Tuning a minibinder against a DUF6262 family protein

The target is a DUF6262 family protein from Actinomycetes, possibly just one domain of it. The binding site spans several helices and their adjoining loops, mixing charged, polar and hydrophobic side chains.

Target sequence: MAEAAQQRRLGCVERVQAALEGLERGGGPVTVAGVAARAGVSRTFLYDDAQAPLLARLRDLASKQPATGRPALPDKQRITTKSHETVVRALRDANRKLNEENERLRNELAVALRQLRDLHRGIPAPRG

The starting binder, a helical design of 93 residues: SDEEGEETPEQSAAYNLLDIAEENFDEVMSAIKAGDTKKAKKLAAKAKKATKKALKEYKKEHGKSKDPAVRKVGRDLKAAIKEYEEIEKVLSQ

All structures and binding outcomes here come from computer prediction, not measurement. Each candidate makes a few swaps in the reference, the best design so far. Residues belong to the binder unless marked as the target's.

1. Q: Asn16 to Gln and Glu22 to Lys alter the first helix. Asn16 hydrogen-bonds to target Arg43, while Glu22 rests on target Tyr47 and forms a salt bridge with target Arg59. Is predicted binding stronger or weaker? A: Much weaker. No reliable pose emerges. Lysine facing Arg59 may turn attraction into repulsion, though Gln16 could also contribute.

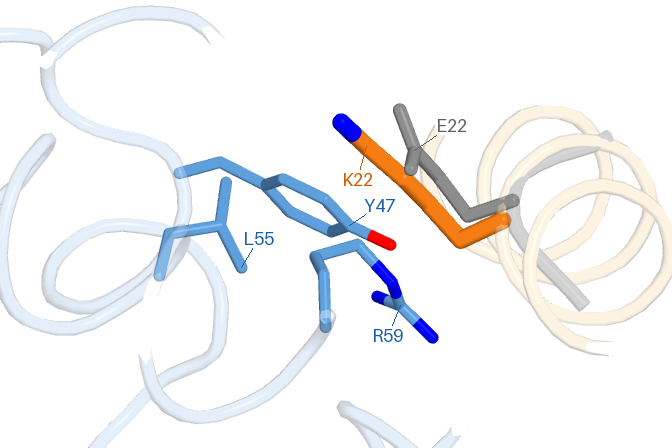
Glu22 to Lys overlaid near target Tyr47, Leu55 and Arg59, with the old side chain gray, the new one orange and target residues blue. In every panel, a dashed line is a polar contact in that particular model; the description keeps to bonds found in a majority of the models.

2. Q: Consider Glu4 to Ala, Ile32 to Val and Lys72 to Leu. Glu4 lies against target Arg8 and Cys12, Ile32 grazes target Leu91, and Lys72 bonds to target Asp49 and the target Tyr47 backbone. Where does this candidate rank in predicted binding? A: Far below the reference. Its placement is uncertain. Leucine cannot make lysine's salt bridge or hydrogen bond, one plausible cause among these swaps.

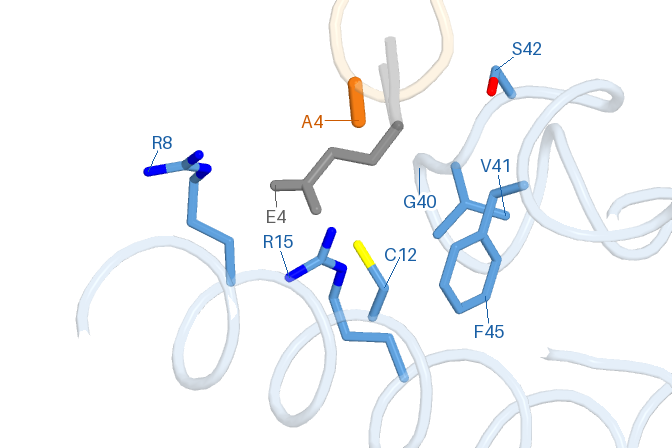
Glu4 to Ala overlaid near target Arg8, Cys12 and Arg15.

3. Q: Leu18 sits against target Tyr47, and Met29 brushes target Ser63. Are Leu18 to Phe and Met29 to Phe bad news for predicted binding? A: Yes, bad news. The complex cannot be modelled confidently. Rigid rings may fit poorly where flexible aliphatic chains sat.

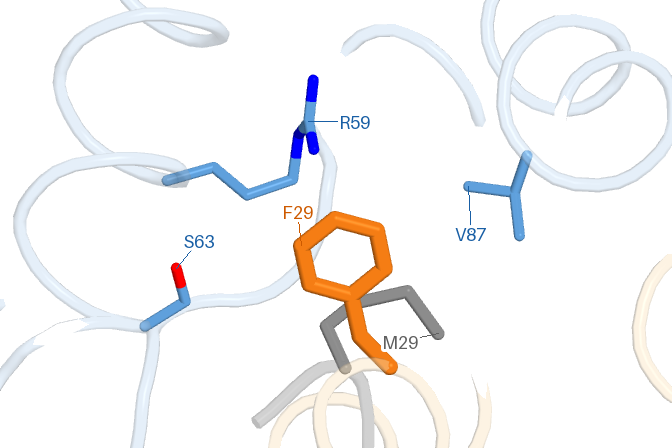
Met29 to Phe with target Arg59, Ser63 and Val87.

4. Q: Gly5 skims target Ser42, Glu7 holds target Arg43 by a salt bridge and a hydrogen bond to its backbone, and Glu83 leans on target His84. Are Gly5 to Glu, Glu7 to Leu and Glu83 to Tyr likely to harm binding? A: Yes, the predicted harm is large. No dependable pose results. Losing the acid beside Arg43 is a reasonable suspect, but is not tested alone.

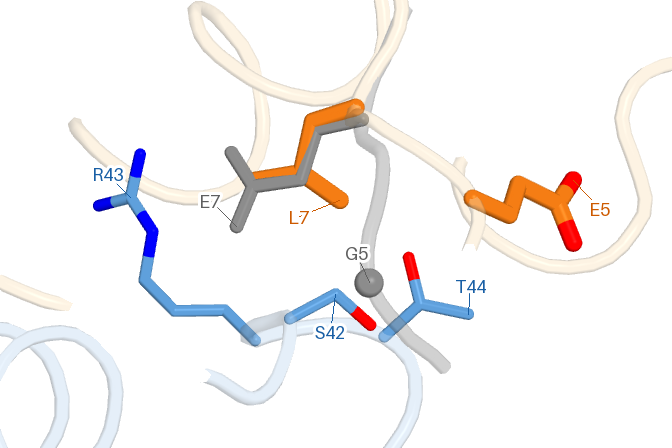
Glu7 to Leu and Gly5 to Glu overlaid near target Ser42, Arg43 and Thr44.

5. Q: Leu18 to Tyr and Glu83 to Tyr change the residues touching target Tyr47 and His84, respectively. Is predicted binding stronger or weaker? A: Much weaker. The binder finds no convincing position. Both rings tried at position 18 accompany losses, which suggests limited room, although each comes with another swap.

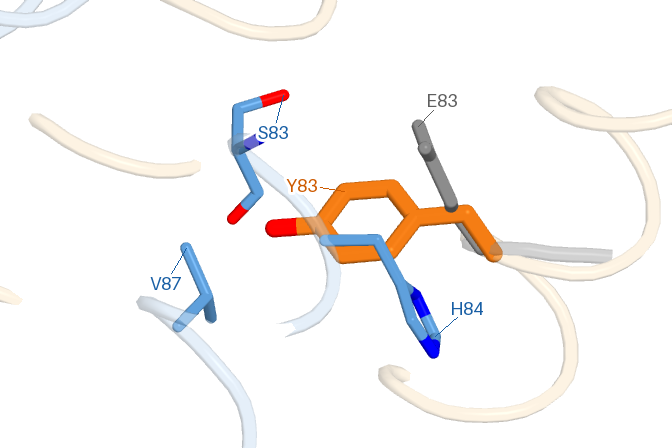
Glu83 to Tyr overlaid near target Ser83, His84 and Val87.

6. Q: Glu22 to Gln neutralizes a salt-bridge partner of target Arg59. Glu57 to Gln and Glu61 to Asn affect second-helix residues without lasting target contact. Where does the prediction rank this candidate? A: Above the reference, so all three swaps carry forward. In a shifted pose, Gln22 hydrogen-bonds to Arg59 and touches target Val32, while Glu23 leaves target Thr31. This salt bridge appears dispensable, but the gain cannot be assigned to one swap.

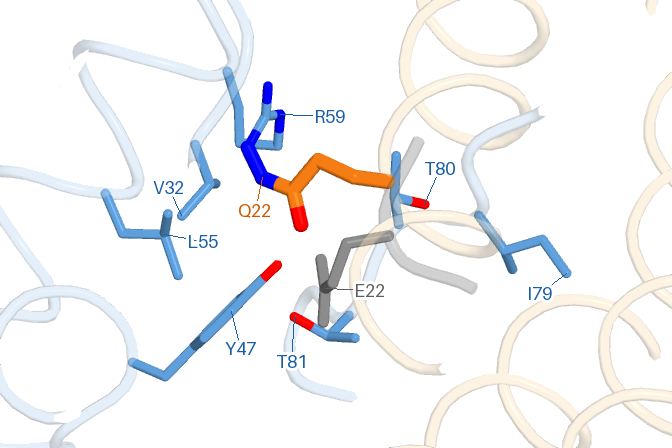
Glu22 to Gln with target Val32, Tyr47 and Arg59.

7. Q: Tyr15 nestles against target Arg43, Thr44 and Tyr47, hydrogen-bonding to Thr44. Glu83 now has no regular partner. Are Tyr15 to Phe and Glu83 to Tyr bad news for predicted binding? A: Yes. The pose moves and Tyr83 meets target Asn95. Phe15 keeps the packing but loses the hydrogen bond, suggesting that the hydroxyl matters. However, Tyr83 is also present in two earlier losses.

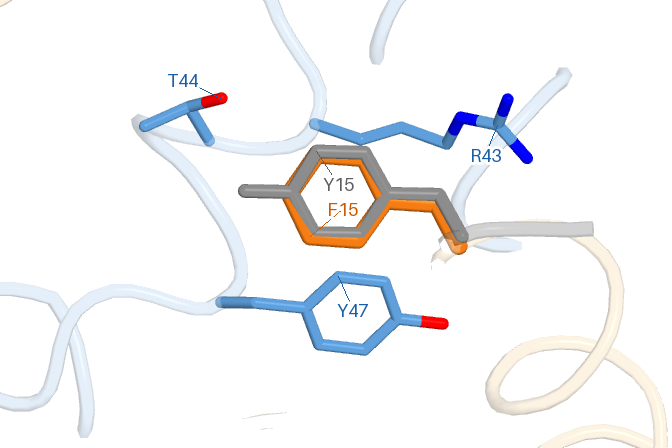
Tyr15 to Phe with target Arg43, Thr44 and Tyr47.

8. Q: Glu3, in the N-terminal loop, touches target Cys12 and Phe45 and bonds backbone to backbone with target Ser42. Ala47 has no stable contact. Are Glu3 to Pro and Ala47 to Tyr likely to harm binding? A: No, they are predicted to help, and both join the reference. Pro3 keeps those contacts and adds a backbone hydrogen bond to Ser42, while binder Tyr47 finds no partner. As the pose adjusts, Asp2 trades Ser42 for a salt bridge with target Arg8, Glu23 regains target Thr31, and Gln22 loses its hydrogen bond to target Arg59. Proline may stiffen the loop in a useful shape.

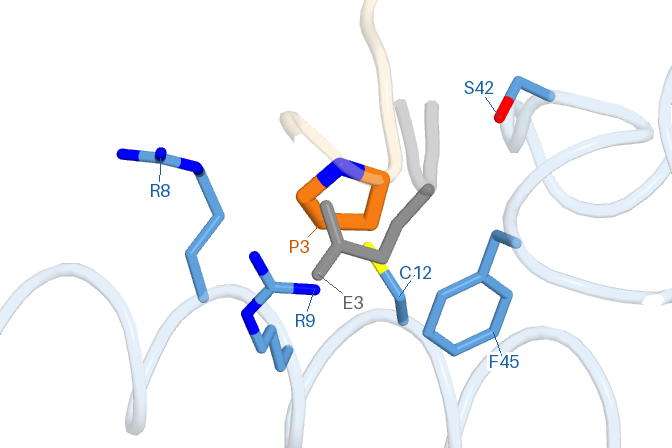
Glu3 to Pro with target Arg8, Cys12, Ser42 and Phe45.

9. Q: Gly5 lies lightly on target Ser42, and Leu18 on target Tyr47. With Gly5 to Met and Leu18 to Val, is predicted binding stronger or weaker? A: Weaker. Val18 still reaches Tyr47, and Met5 makes only glancing contacts. Glu4 takes over from Pro3 at target Ser42 and Phe45, and Pro3 also leaves target Cys12. The bulkier Met5 may push the loop out of register.

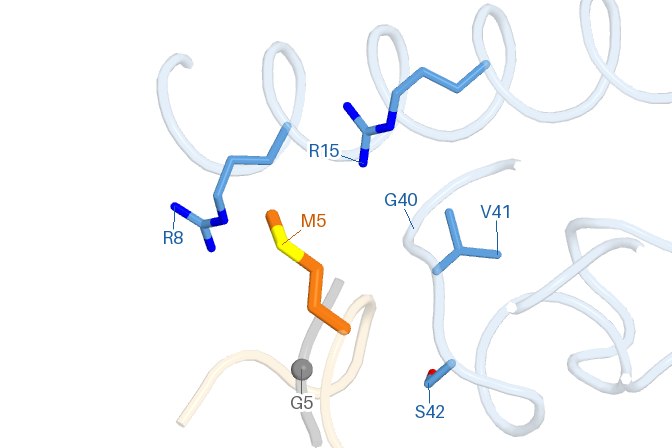
Gly5 to Met with target Arg8, Arg15 and Ser42.

10. Q: Gln11 to Asn and Ala69 to Tyr change residues that just reach target Thr44. Tyr15 to Ala changes the ring lying against target Arg43, Thr44 and Tyr47. How does the candidate rank in predicted binding? A: Far below the reference. No trustworthy pose is found. Alanine lacks both ring and hydroxyl, making it the likeliest cause.

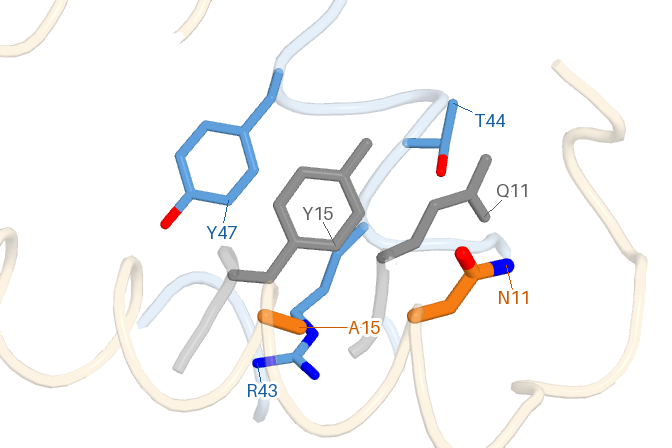
Tyr15 to Ala and Gln11 to Asn overlaid near target Arg43, Thr44 and Tyr47.

11. Q: Tyr15 to Glu puts an acid in that same spot. Lys33 to His replaces a residue that pairs with target Asp60 and hydrogen-bonds to target Ser63. Is this bad news for predicted binding? A: Yes, very bad news. The bound arrangement is unresolved. Even near Arg43, an acid probably cannot replace the ring's broad surface, and the shorter, mostly neutral histidine may add to the loss.

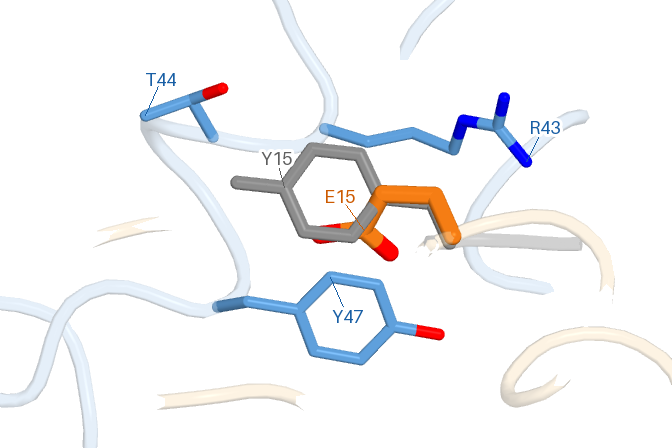
Tyr15 to Glu overlaid near target Arg43, Thr44 and Tyr47.

12. Q: Pro3 rests on target Cys12 and Phe45 and bonds to target Ser42, Lys33 holds target Asp60 and Ser63, and Thr37 has no fixed partner. Are Pro3 to His, Lys33 to Thr and Thr37 to Glu likely to harm binding? A: No, they are predicted to be about neutral, and the reference stays. His3 retains only the backbone pairing with Ser42. In the altered pose, Thr33 and Glu37 hydrogen-bond to target His84 and Ser83, respectively, while Met29 meets target Leu91 and Ile32 meets target His84 and Val87. These gains may offset the losses.

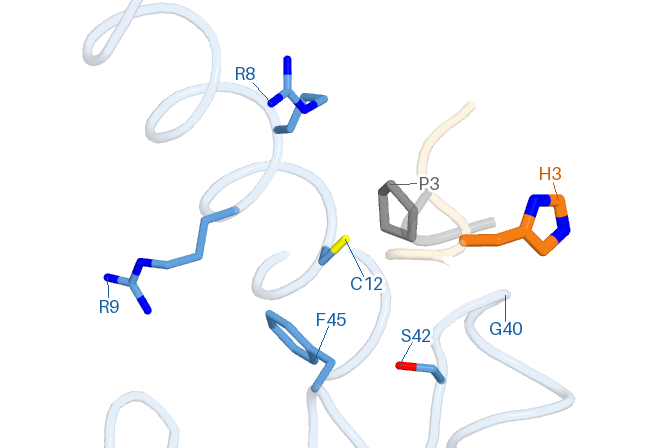
Pro3 to His with target Cys12, Ser42 and Phe45.

13. Q: Leu18 touches target Tyr47, while Gly35 sits in a loop without consistent target contact. With Leu18 to Val and Gly35 to Leu, is predicted binding stronger or weaker? A: Weaker. Val18 keeps its contact, Leu35 gains none, and a shift separates Asp2 from target Arg8. Valine suits helices less well than leucine, and the loop may need glycine's flexibility, but the contacts do not settle the cause.

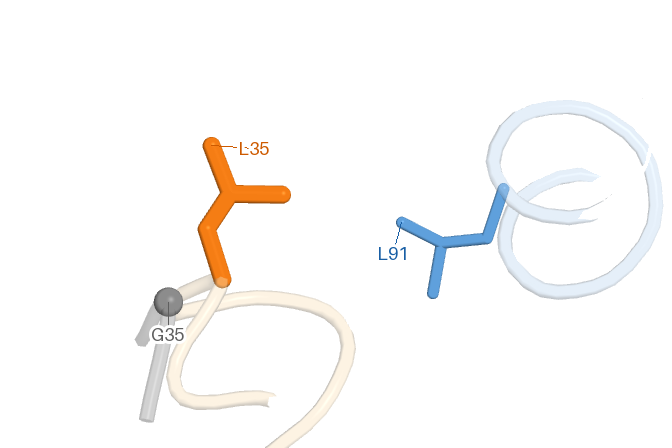
Gly35 to Leu with target Leu91.

14. Q: Ala45 to Lys and Glu86 to Lys affect the second and third helices, where neither old residue regularly meets the target. Where does predicted binding rank? A: Above the reference, and both swaps are kept. The pose shifts, but Lys45 has no steady partner and Lys86 only grazes target Leu91. The contacts do not explain the gain.

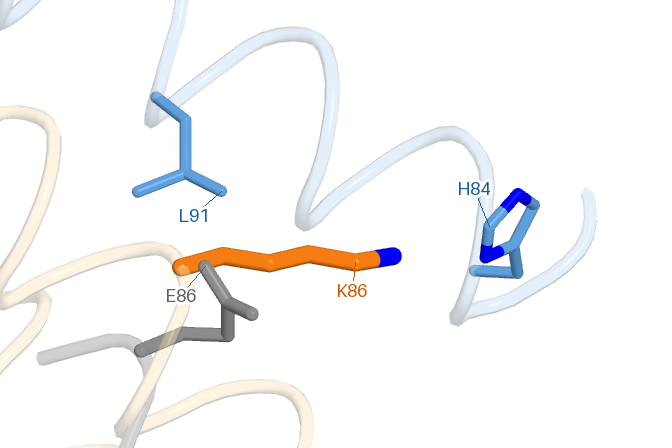
Glu86 to Lys with target His84 and Leu91.

15. Q: Gln22 lies against target Tyr47 and Arg59, and Ser30 hydrogen-bonds to the backbone of target Ser63 and Gln65. Are Gln22 to Val and Ser30 to Asp bad news for predicted binding? A: Yes. Val22 loses Tyr47, and Asp30 bonds to Ser63 but no longer to Gln65. Glu23 comes off target Thr31, and Asp26 off target Ala62 and Ser63. Valine may be too short, and aspartate cannot mimic serine's hydrogen-bond donation.

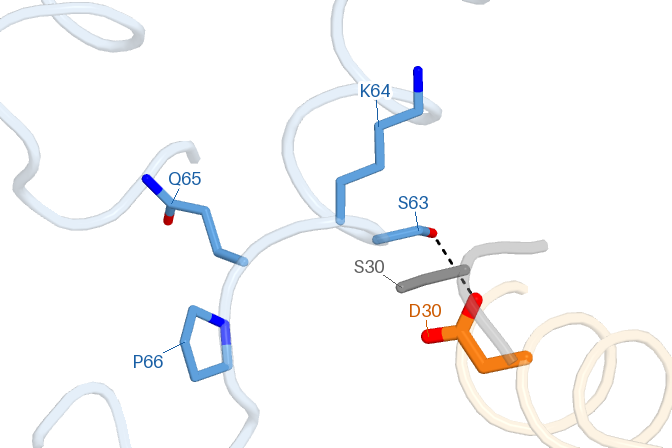
Ser30 to Asp with target Ser63, Lys64 and Gln65.

16. Q: Tyr15 packs across target Arg43, Thr44 and Tyr47, while Asp19 forms a salt bridge with Arg43 and a hydrogen bond to Tyr47. Are Tyr15 to Leu and Asp19 to Glu likely to harm binding? A: Yes, the predicted loss is large. Leu15 gives up Thr44. Glu19 keeps the salt bridge but bonds to the target Ala33 backbone instead of Tyr47, and Glu7 loses its hydrogen bond to the Arg43 backbone. This patch seems to need exact shapes as well as charge.

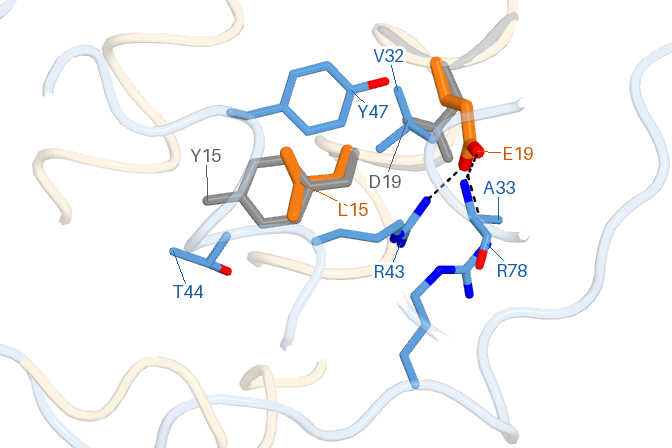
Tyr15 to Leu and Asp19 to Glu with target Ala33, Arg43, Thr44 and Tyr47.

17. Q: Asn16 to Gln and Asp26 to Glu each lengthen a side chain. Asn16 hydrogen-bonds to target Arg43, and Asp26 pairs with target Arg59 beside target Ala62 and Ser63. Is predicted binding stronger or weaker? A: Weaker. Glu26 preserves its contacts, but Gln16 only brushes Arg43, and Ser30 loses target Gln65. The extra length may upset the spacing along the helix.

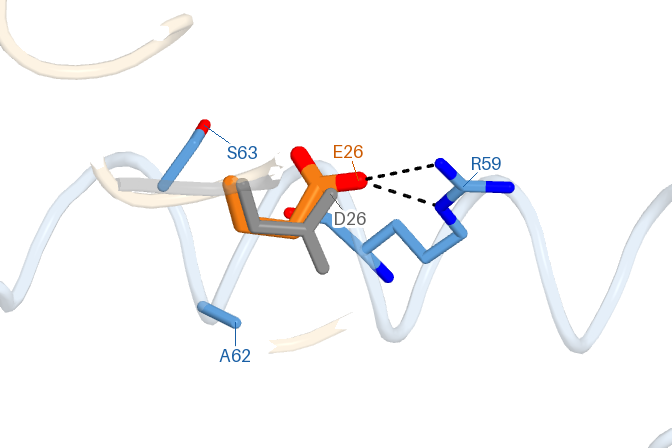
Asp26 to Glu with target Arg59, Ala62 and Ser63.

18. Q: Asp2 forms a salt bridge with target Arg8, and Asp19 binds target Arg43 and Tyr47. How do Asp2 to Glu and Asp19 to Pro rank in predicted binding? A: Far below the reference. No credible pose forms. Proline removes the acid and probably distorts the helix, making it more suspect than the conservative Glu2.

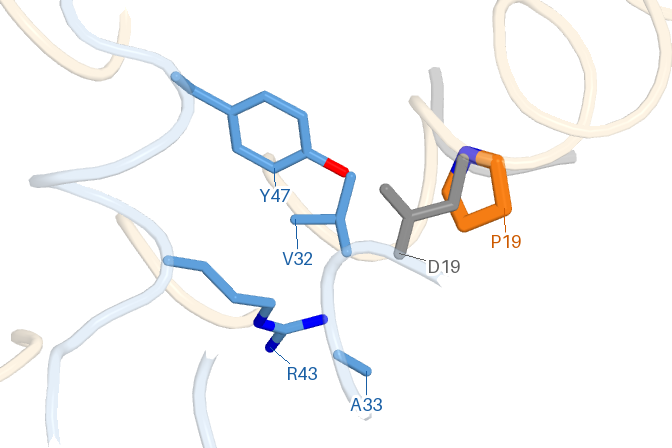
Asp19 to Pro with target Ala33, Arg43 and Tyr47.

The best design is candidate 14, which has a confidently modelled interface and is predicted to bind far better than the start. It carries Glu3 to Pro, Glu22 to Gln, Ala45 to Lys, Ala47 to Tyr, Glu57 to Gln, Glu61 to Asn and Glu86 to Lys.

Final sequence: SDPEGEETPEQSAAYNLLDIAQENFDEVMSAIKAGDTKKAKKLAKKYKKATKKALKQYKKNHGKSKDPAVRKVGRDLKAAIKEYEKIEKVLSQ

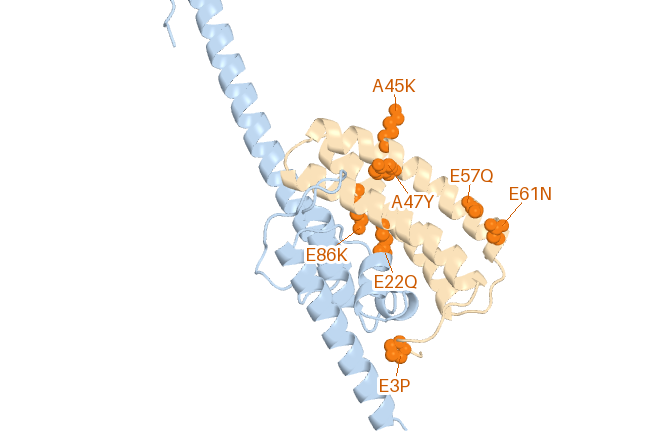
The final complex, with the target pale blue, the binder pale orange and changed side chains as orange spheres.

Because swaps come in groups, single-position preferences are inferences. The predictions favor a binder that surrounds target Arg43, Thr44 and Tyr47 with a hydroxyl-bearing ring at Tyr15, acids at Glu7 and Asp19, a short amide at Asn16 and an aliphatic chain at Leu18. Lys72 adds a positive partner for target Asp49.

Further along the first helix, they favor neutral Gln22 and acidic Asp26 by target Arg59, and small, polar Ser30 against the target backbone. Lys33 suits target Asp60, though other contacts may compensate for it. In the N-terminal loop, they favor Asp2 by target Arg8, compact Pro3 against target Cys12 and Phe45 with its backbone bonded to target Ser42, and glycine at position 5.

The changes to avoid, going by these predictions, are replacing Tyr15, putting rings or valine at 18, placing lysine or valine at 22, lengthening the side chains at 16 and 19, and inserting proline into the contact helix.